# Fitting a nanobody to an Aeromonas zinc-binding domain

The surface this nanobody covers combines helices and adjoining loops, with hydrophobic side chains, exposed backbone and a scattering of polar and charged residues. It belongs to a primase-helicase zinc-binding domain-containing protein from Aeromonas, and the sequence used here may be just one domain of it.

Target sequence: MTMAIKGGASPRFVSDVAAAACGHWPELLAAVGIDTPSRGKHGPCPACGGKDRFRLDDKGGRGTWICSQCGNGDGLDLVCRVFSTPPKEAAELIAPLVGLPAGGLDPIERERIQRQQQARAEQ

Starting nanobody: QVQLAESGGGLVQPGGSLRLSCSASGGLTLKYYVGWYRQAPGKQRELVASITNIGGERTNYADSVKGRFTISRDNVEKRVYLEMNNLKPEDTAVYYCNAIWKAKQYWGQGTQVTVSS

Predicted starting complex, target first:
């Protein structure tokens, strides 16, 4: 039997953030600086810059989108693509905006992750 | 360029009140997430209060300040305030304004609050 030492990490953090973001994606995207055309209209893709390739559909409040060059995804996928980040980092940008507390991660583990991210950005 | 500025700190007696103000310049907006944090000497920076308007205006408070502190936003003046009442010596700290904009966190330089006889 192997005892795993855990620092209180939340294995559901990304899904919790996505659930809290549901229904708020147009406003959330604006808050993080991602410009999108009006819902349902074509326009420039915020990820690739292509003219008139992108549409934000926001199906089921999930922030769904399509770009003829980049493919498709939900709101969190768009954040990942625009900022070139993994899903965990994208979720960390969104969590405070939707009022999701750091309680999904214990404070020691959150600080460790933040230090790791800062160290990687400095390389 | 993009900056946050805190004001309103100072020295007060226990039981006194202060109002901190946070403003932004350089295109930074305070209409989404703003948090007030504090850091006492030798301690970690801790969240004191936060306000967001996504999905409706919501506020959150540290247990140690509930009922004594109130965060608010003035959209006309484009400022966020922290009203601090019934101040205690343990509230002594540097208070920082924090905002999230374009996937980055921004911090002010901090304002000192000292609660002492």
């Amino acid at each position: 039997m192997t005892m795993a030492i855990k620092g209180g990490a939340s294995p559901r953090f990304v899904s919790d953030v996505a659930a809290a973001a549901c229904g708020h994606w147009p406003e959330l995207l604006a808050a993080v600086g991602i410009d999108t055309p009006s819902r349902g209209k074509h326009g420039p893709c915020p990820a690739c810059g292509g003219k008139d390739r992108f549409r934000l559909d926001d199906k089921g409040g999930r922030g769904t989108w399509i770009c003829s060059q980049c493919g498709n995804g939900d709101g969190l996928d768009l954040v990942c693509r625009v900022f070139s980040t993994p899903p965990k980092e994208a979720a960390e940008l969104i969590a405070p905006l939707v009022g999701l507390p750091a309680g999904g991660l214990d404070p020691i583990e959150r600080e460790r992750i933040q230090r790791q991210q800062q160290a990687r950005a400095e390389q | 360029q993009v900056q946050l500025a805190e004001s309103g700190g100072g020295l007060v007696q226990p039981g006194g009140s202060l109002r901190l103000s946070c403003s932004a310049s350089g295109g930074l907006t305070l209409k989404y997430y703003v948090g007030w944090y504090r850091q006492a000497p030798g301690k970690q920076r801790e969240l004191v209060a936060s306000i967001t308007n996504i999905g409706g205006e919501r506020t959150n408070y540290a247990d140690s300040v509930k009922g004594r502190f109130t965060i608010s936003r003035d959209n006309v003046e484009k400022r966020v305030y922290l009203e601090m009442n019934n101040l205690k010596p343990e509230d002594t700290a540097v208070y920082y304004c924090n905002a999230i904009w374009k996937a980055k966190q921004y911090w002010g330089q901090g304002t000192q609050v000292t609660v002492s006889s």

Numbering runs sequentially along each chain, without an antibody scheme. Each round mutates the parent sequence, meaning the best nanobody so far, and is judged against it. All structures and outcomes here are computed predictions, and none has been checked by experiment.

## 1. G55P

Q: G55, in the binder's CDR2 loop, only grazes target H24 and E27. What happens when it becomes proline?

A: Predicted binding is reduced, and the variant has no reliable placement on the target. Proline may restrict a loop that needs glycine's backbone freedom.

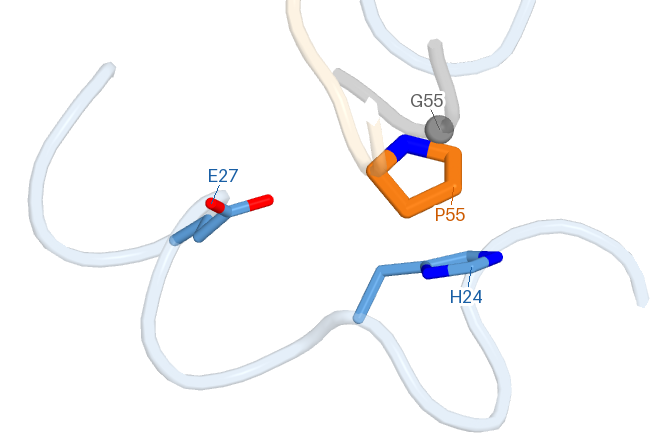
G55P near target H24 and E27, with the old side chain gray, the new one orange and target residues blue. Throughout, dashed lines are the polar contacts of just the one model drawn; some don't hold up in repeat predictions, and the text doesn't count them.

## 2. G55Y

Q: How does a large aromatic tyrosine fare at the same lightly contacting position?

A: Predicted affinity decreases, with no trustworthy pose to inspect. Either the added bulk or the loss of glycine's flexibility could be responsible.

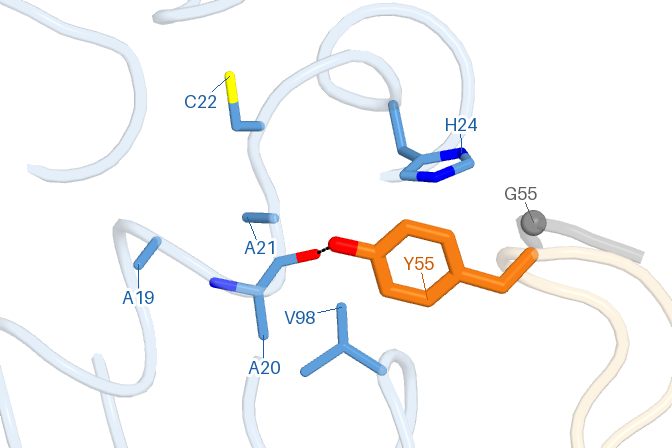
G55Y with target A19 through C22, H24 and V98.

## 3. I54Y

Q: Binder I54, also in CDR2, rests against target H24, E27, L28 and L97. What does tyrosine do here?

A: The mutation is predicted to be damaging. The binding geometry becomes uncertain, perhaps because the ring is too large for the space isoleucine fills.

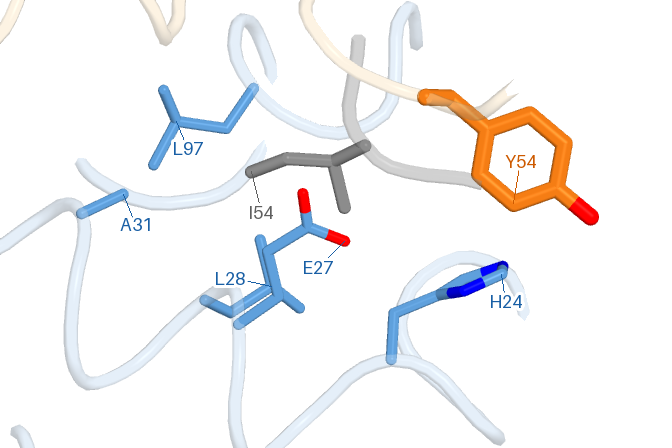
I54Y overlaid on the parent's pose, with target H24, E27, L28, A31 and L97.

## 4. Y33M

Q: In CDR1, binder Y33 lies against target P96. What if flexible methionine takes its place?

A: Predicted binding is reduced, and no convincing complex emerges. Aromatic rings often stack well on proline, an interaction methionine may be unable to reproduce.

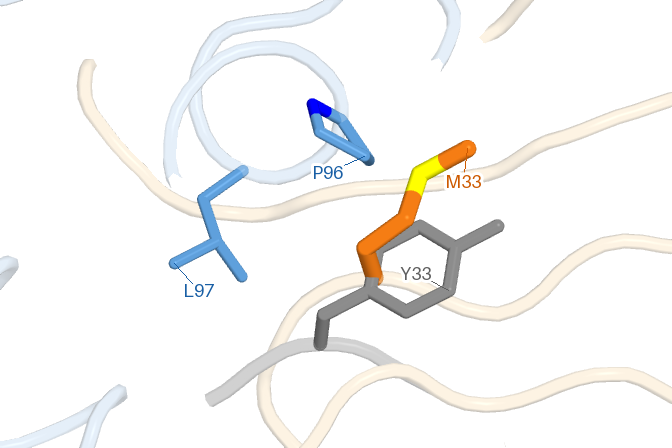
Y33M beside target P96 and L97.

## 5. I54L

Q: Leucine is an isomer of isoleucine. How does it do at binder I54, against target H24, E27, L28 and L97?

A: Predicted affinity decreases, and the nanobody cannot be placed with confidence. Together with the tyrosine result, this suggests that isoleucine's particular shape matters, beyond its hydrophobicity.

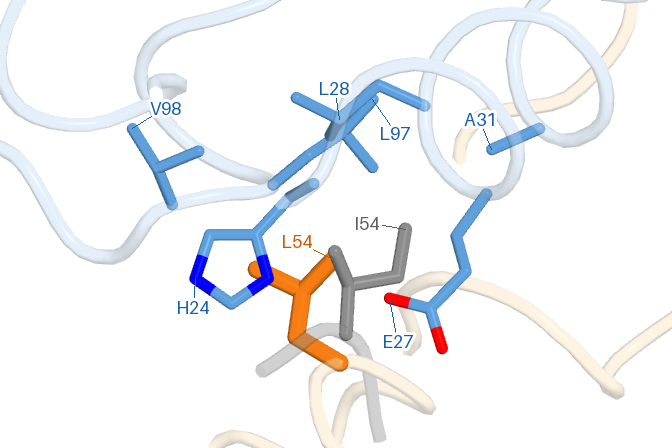
I54L among target H24, E27, L28, A31, L97 and V98.

## 6. G55Q

Q: Binder G55 sits at the edge of contact with target H24 and E27. What about glutamine, which can form hydrogen bonds?

A: This is predicted to be damaging, and the pose is unresolved. Three very different replacements share that outcome, which points to a need for glycine itself.

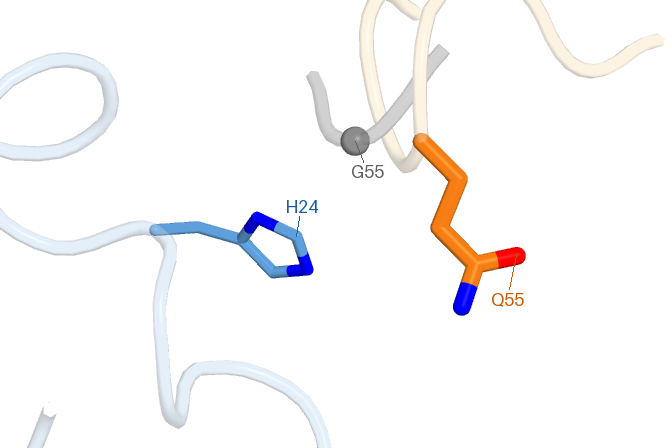
G55Q overlaid on the parent's pose, near target H24.

## 7. Y33F

Q: What follows when phenylalanine replaces binder Y33, removing the hydroxyl from the ring that meets target P96?

A: Predicted binding is essentially unchanged, and the parent sequence stays. F33 still lies on target P96, although binder A103 loses its backbone hydrogen bond to target V32. The ring appears to be the useful part of this tyrosine.

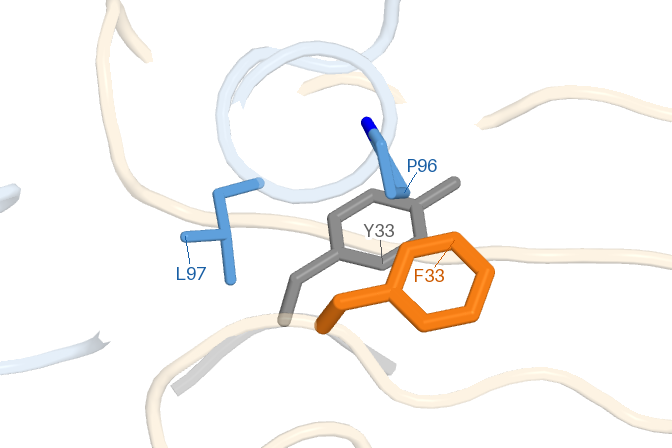
Y33F beside target P96 and L97.

## 8. Y33K

Q: How does positively charged lysine compare with binder Y33 against target P96?

A: Predicted affinity decreases, leaving no dependable binding mode. Lysine lacks the ring and would probably bring a charge onto a nonpolar patch.

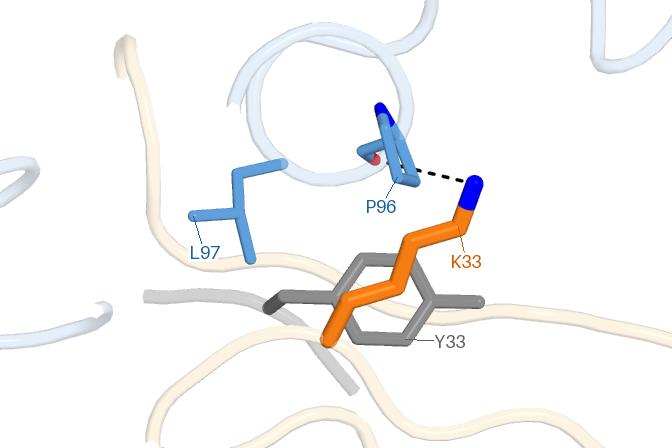
Y33K beside target P96 and L97.

## 9. N53I

Q: Binder N53, in CDR2, just brushes target E27. Does swapping its amide for hydrophobic isoleucine matter?

A: The swap is predicted to be tolerated, but it is not kept. I53 remains marginal to target E27, while the pose shifts and binder A103 loses its packing on target L93. This side chain probably contributes little directly.

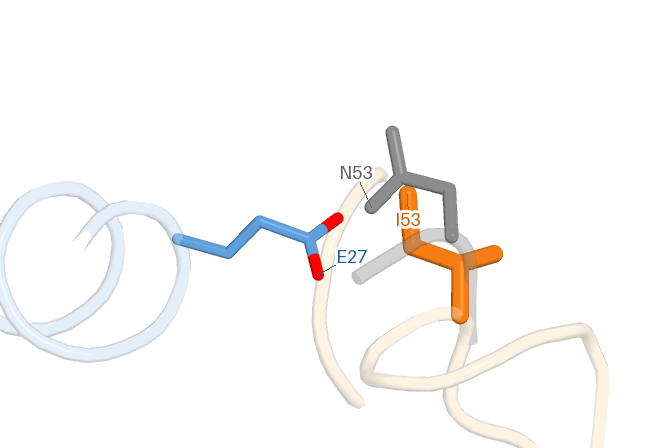
N53I near target E27.

## 10. Y33I

Q: What if branched, nonpolar isoleucine replaces binder Y33 on target P96?

A: Predicted binding is reduced, and the model settles on no clear arrangement. Of the replacements tried, only phenylalanine is tolerated, so a flat aromatic face seems to matter more than hydrophobicity alone.

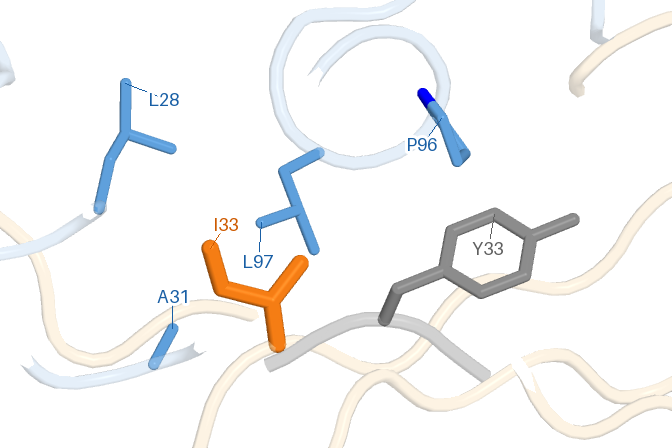
Y33I with target L28, A31, P96 and L97.

## 11. K102N

Q: In CDR3, binder K102 skims target A31, V32 and G33. What does shorter, neutral asparagine change?

A: Predicted affinity stays about level, so the parent sequence keeps lysine. N102 skims the same residues, the pose moves, and binder A103 no longer packs against target L93. The positive charge looks dispensable here.

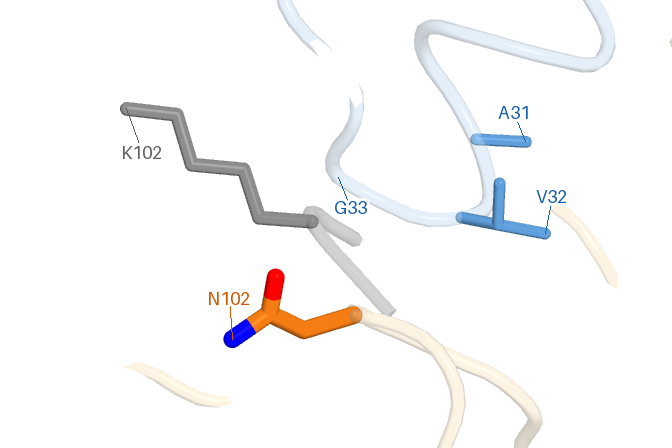
K102N near target A31, V32 and G33.

## 12. Q105D

Q: Binder Q105, in CDR3, has no consistent contact with the target. What happens with negatively charged aspartate?

A: Predicted affinity increases greatly, and Q105D enters the parent sequence. D105 packs and forms a salt bridge with target R110, and hydrogen bonds to target Q114.

The pose shifts as well. Binder N98 gains a hydrogen bond to target R110, and binder I100 packs against that arginine. The backbone of binder A103 trades its hydrogen bond with target V32 for one with Q114. The charge pair plausibly anchors CDR3 to this target helix.

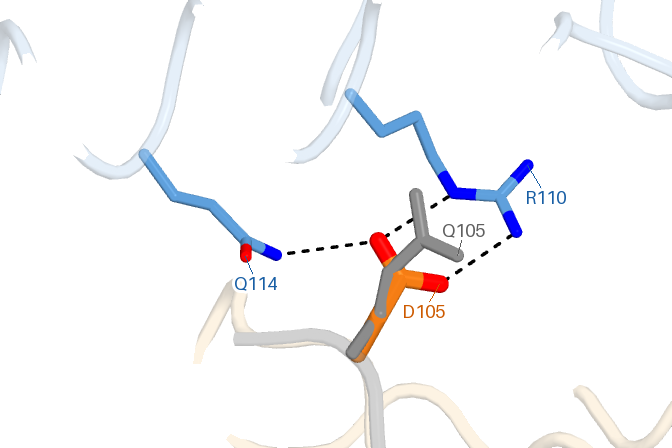
Q105D with target R110 and Q114, the previous binder overlaid on the new pose.

## 13. I100Y

Q: Binder I100, in CDR3, now touches target P96 and R110. How does a larger tyrosine fare?

A: Predicted binding is improved, and I100Y is carried forward. Y100 packs against target L93, P96 and L97 and hydrogen bonds to the L93 backbone. The ring probably covers this hydrophobic patch more fully while its hydroxyl finds a partner.

That apparently outweighs losing the hydrogen bonds from binder N98 to target R110 and binder A103 to target Q114. Binder D105 moves its packing from target R110 to P107 but keeps the salt bridge.

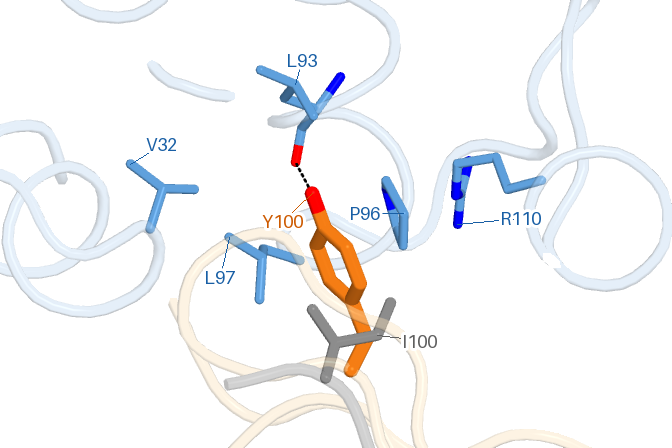
I100Y with target V32, L93, P96, L97 and R110.

## 14. R58H

Q: Binder R58, in CDR2, hydrogen bonds to the backbone of target V98. What does histidine do instead?

A: It is predicted to be tolerated, with no clear gain, and R58 stays. H58 rests against target V98 and G99, which may compensate for the missing hydrogen bond.

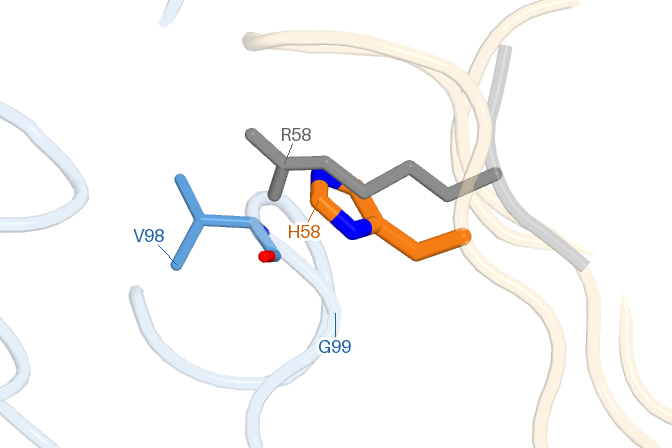
R58H beside target V98 and G99.

## 15. Y33F

Q: Binder Y33 still contacts target P96. How does phenylalanine compare now that D105 and Y100 are present?

A: Predicted binding is again about unchanged, and tyrosine is retained. F33 contacts target P96 and L105, supporting the idea that the ring matters more than the hydroxyl.

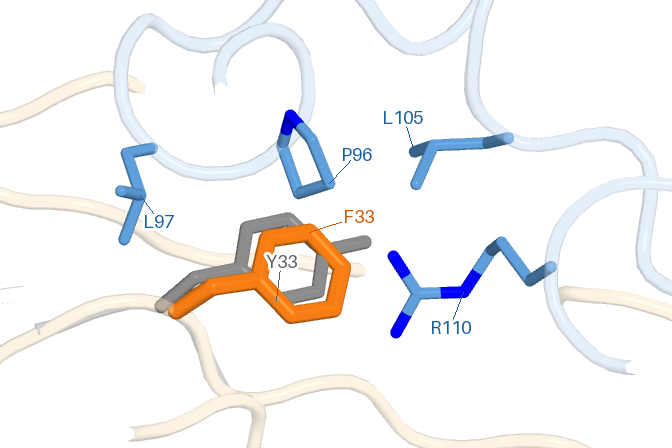
Y33F with target P96, L97, L105 and R110.

## 16. D105E

Q: Binder D105 touches target P107 and pairs with R110. What happens with glutamate, the same charge on a longer chain?

A: Predicted affinity decreases sharply, so D105 stays. E105 loses both interactions and only grazes target Q114, although binder I54 gains packing on target L97. The extra methylene probably puts the charge out of position for the salt bridge.

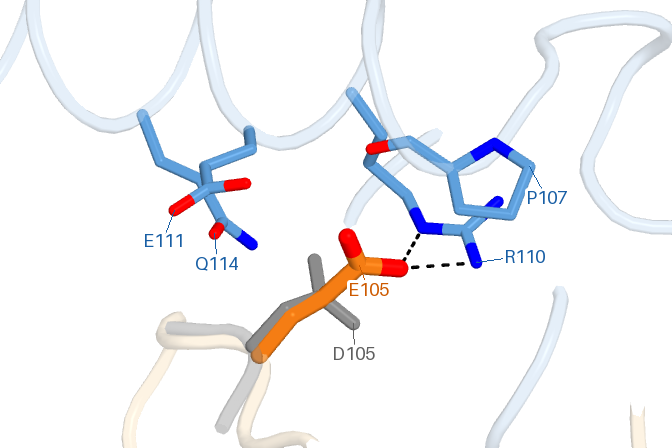
D105E with target P107, R110, E111 and Q114.

## 17. G55Y

Q: In the current parent sequence, binder G55 only brushes target H24. What does tyrosine do in this setting?

A: Predicted binding is reduced, and glycine remains. Y55 packs against target H24 and hydrogen bonds to the backbone of target A20. However, binder T52 and R58 lose their hydrogen bonds to the target backbone at L97 and V98. Replacing glycine seems to disturb the rest of CDR2, at a cost the new contacts do not repay.

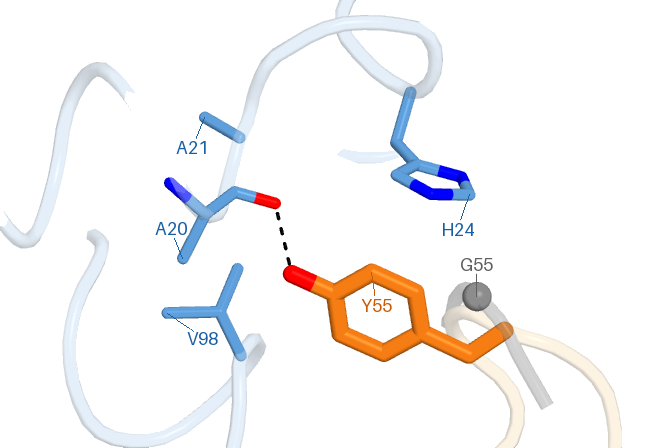
G55Y with target A20, A21, H24 and V98.

## 18. T52V

Q: Binder T52, in CDR2, packs against target L97 and hydrogen bonds to its backbone. What about valine, similar in shape but without the hydroxyl?

A: The mutation is predicted to be advantageous and joins the parent sequence. V52 gives up those contacts and sits against target G99.

The framework also gains contacts: binder Y37 hydrogen bonds to the backbone of target L105, binder R45 meets target P107, and binder L47 meets target G104. Binder D105 and W107 cease packing on target P107. Releasing the threonine hydrogen bond may let the framework settle against the target loop.

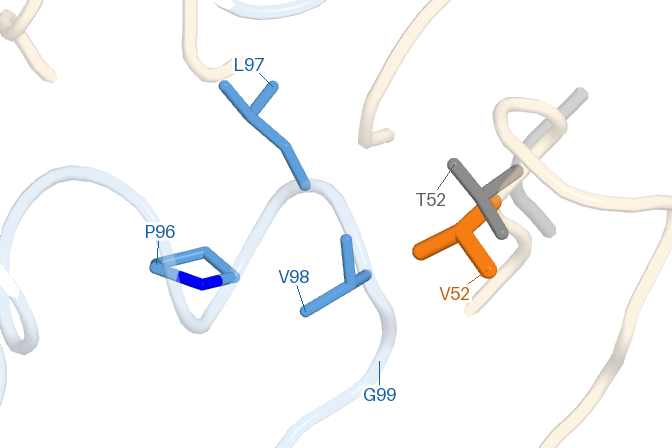
T52V beside target P96, L97, V98 and G99.

## 19. R58Y

Q: Binder R58 still hydrogen bonds to the backbone of target V98. How does tyrosine fare there?

A: Predicted binding is greatly reduced, so arginine is kept. Y58 touches target G99 but lacks the hydrogen bond, and the framework contacts gained with T52V disappear. Binder V52 and I54 gain packing on target L97, as binder D105 does on target P107.

Histidine loses the same hydrogen bond without a clear penalty, albeit in an earlier parent sequence. The likelier problem is therefore that bulky tyrosine displaces the framework from the target loop.

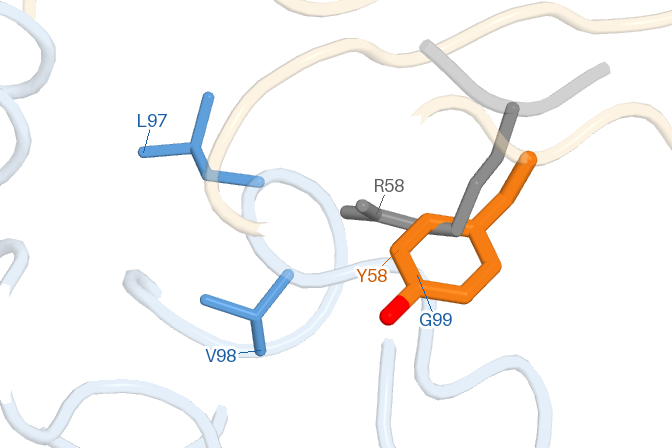
R58Y beside target L97, V98 and G99.

## What this target wants from a binder

The best design is T52V+I100Y+Q105D. Its predicted binding is greatly improved over the start, and its interface is modelled with confidence.

Final nanobody: QVQLAESGGGLVQPGGSLRLSCSASGGLTLKYYVGWYRQAPGKQRELVASIVNIGGERTNYADSVKGRFTISRDNVEKRVYLEMNNLKPEDTAVYYCNAYWKAKDYWGQGTQVTVSS

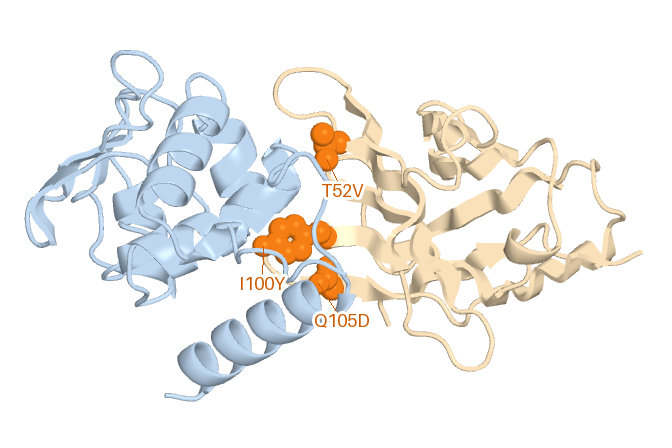
The whole final complex, with the target pale blue, the binder pale orange and side chains that differ from the start as orange spheres.

In CDR3, the predictions favor a short acidic side chain at binder position 105, where aspartate pairs with target R110. They favor tyrosine at 100, covering target L93, P96 and L97 while bonding to the backbone. In CDR1, position 33 needs an aromatic ring against target P96, either tyrosine or phenylalanine.

In CDR2, they favor nonpolar valine at 52, isoleucine at 54 against target H24, E27 and L28, and glycine at 55. Arginine at 58 reaches the backbone of target V98, with histidine tolerated in the one setting tried. Binder framework residues Y37, R45, L47 and N60 extend the modelled interface along target G103 to P107, though no round mutates them.

The predictions argue against glutamate at binder position 105, nonaromatic residues at 33, leucine or tyrosine at 54, replacing G55, and tyrosine at 58. Even a conservative swap, or one that adds local contacts, can lower predicted affinity, so each mutation is best judged across the whole interface.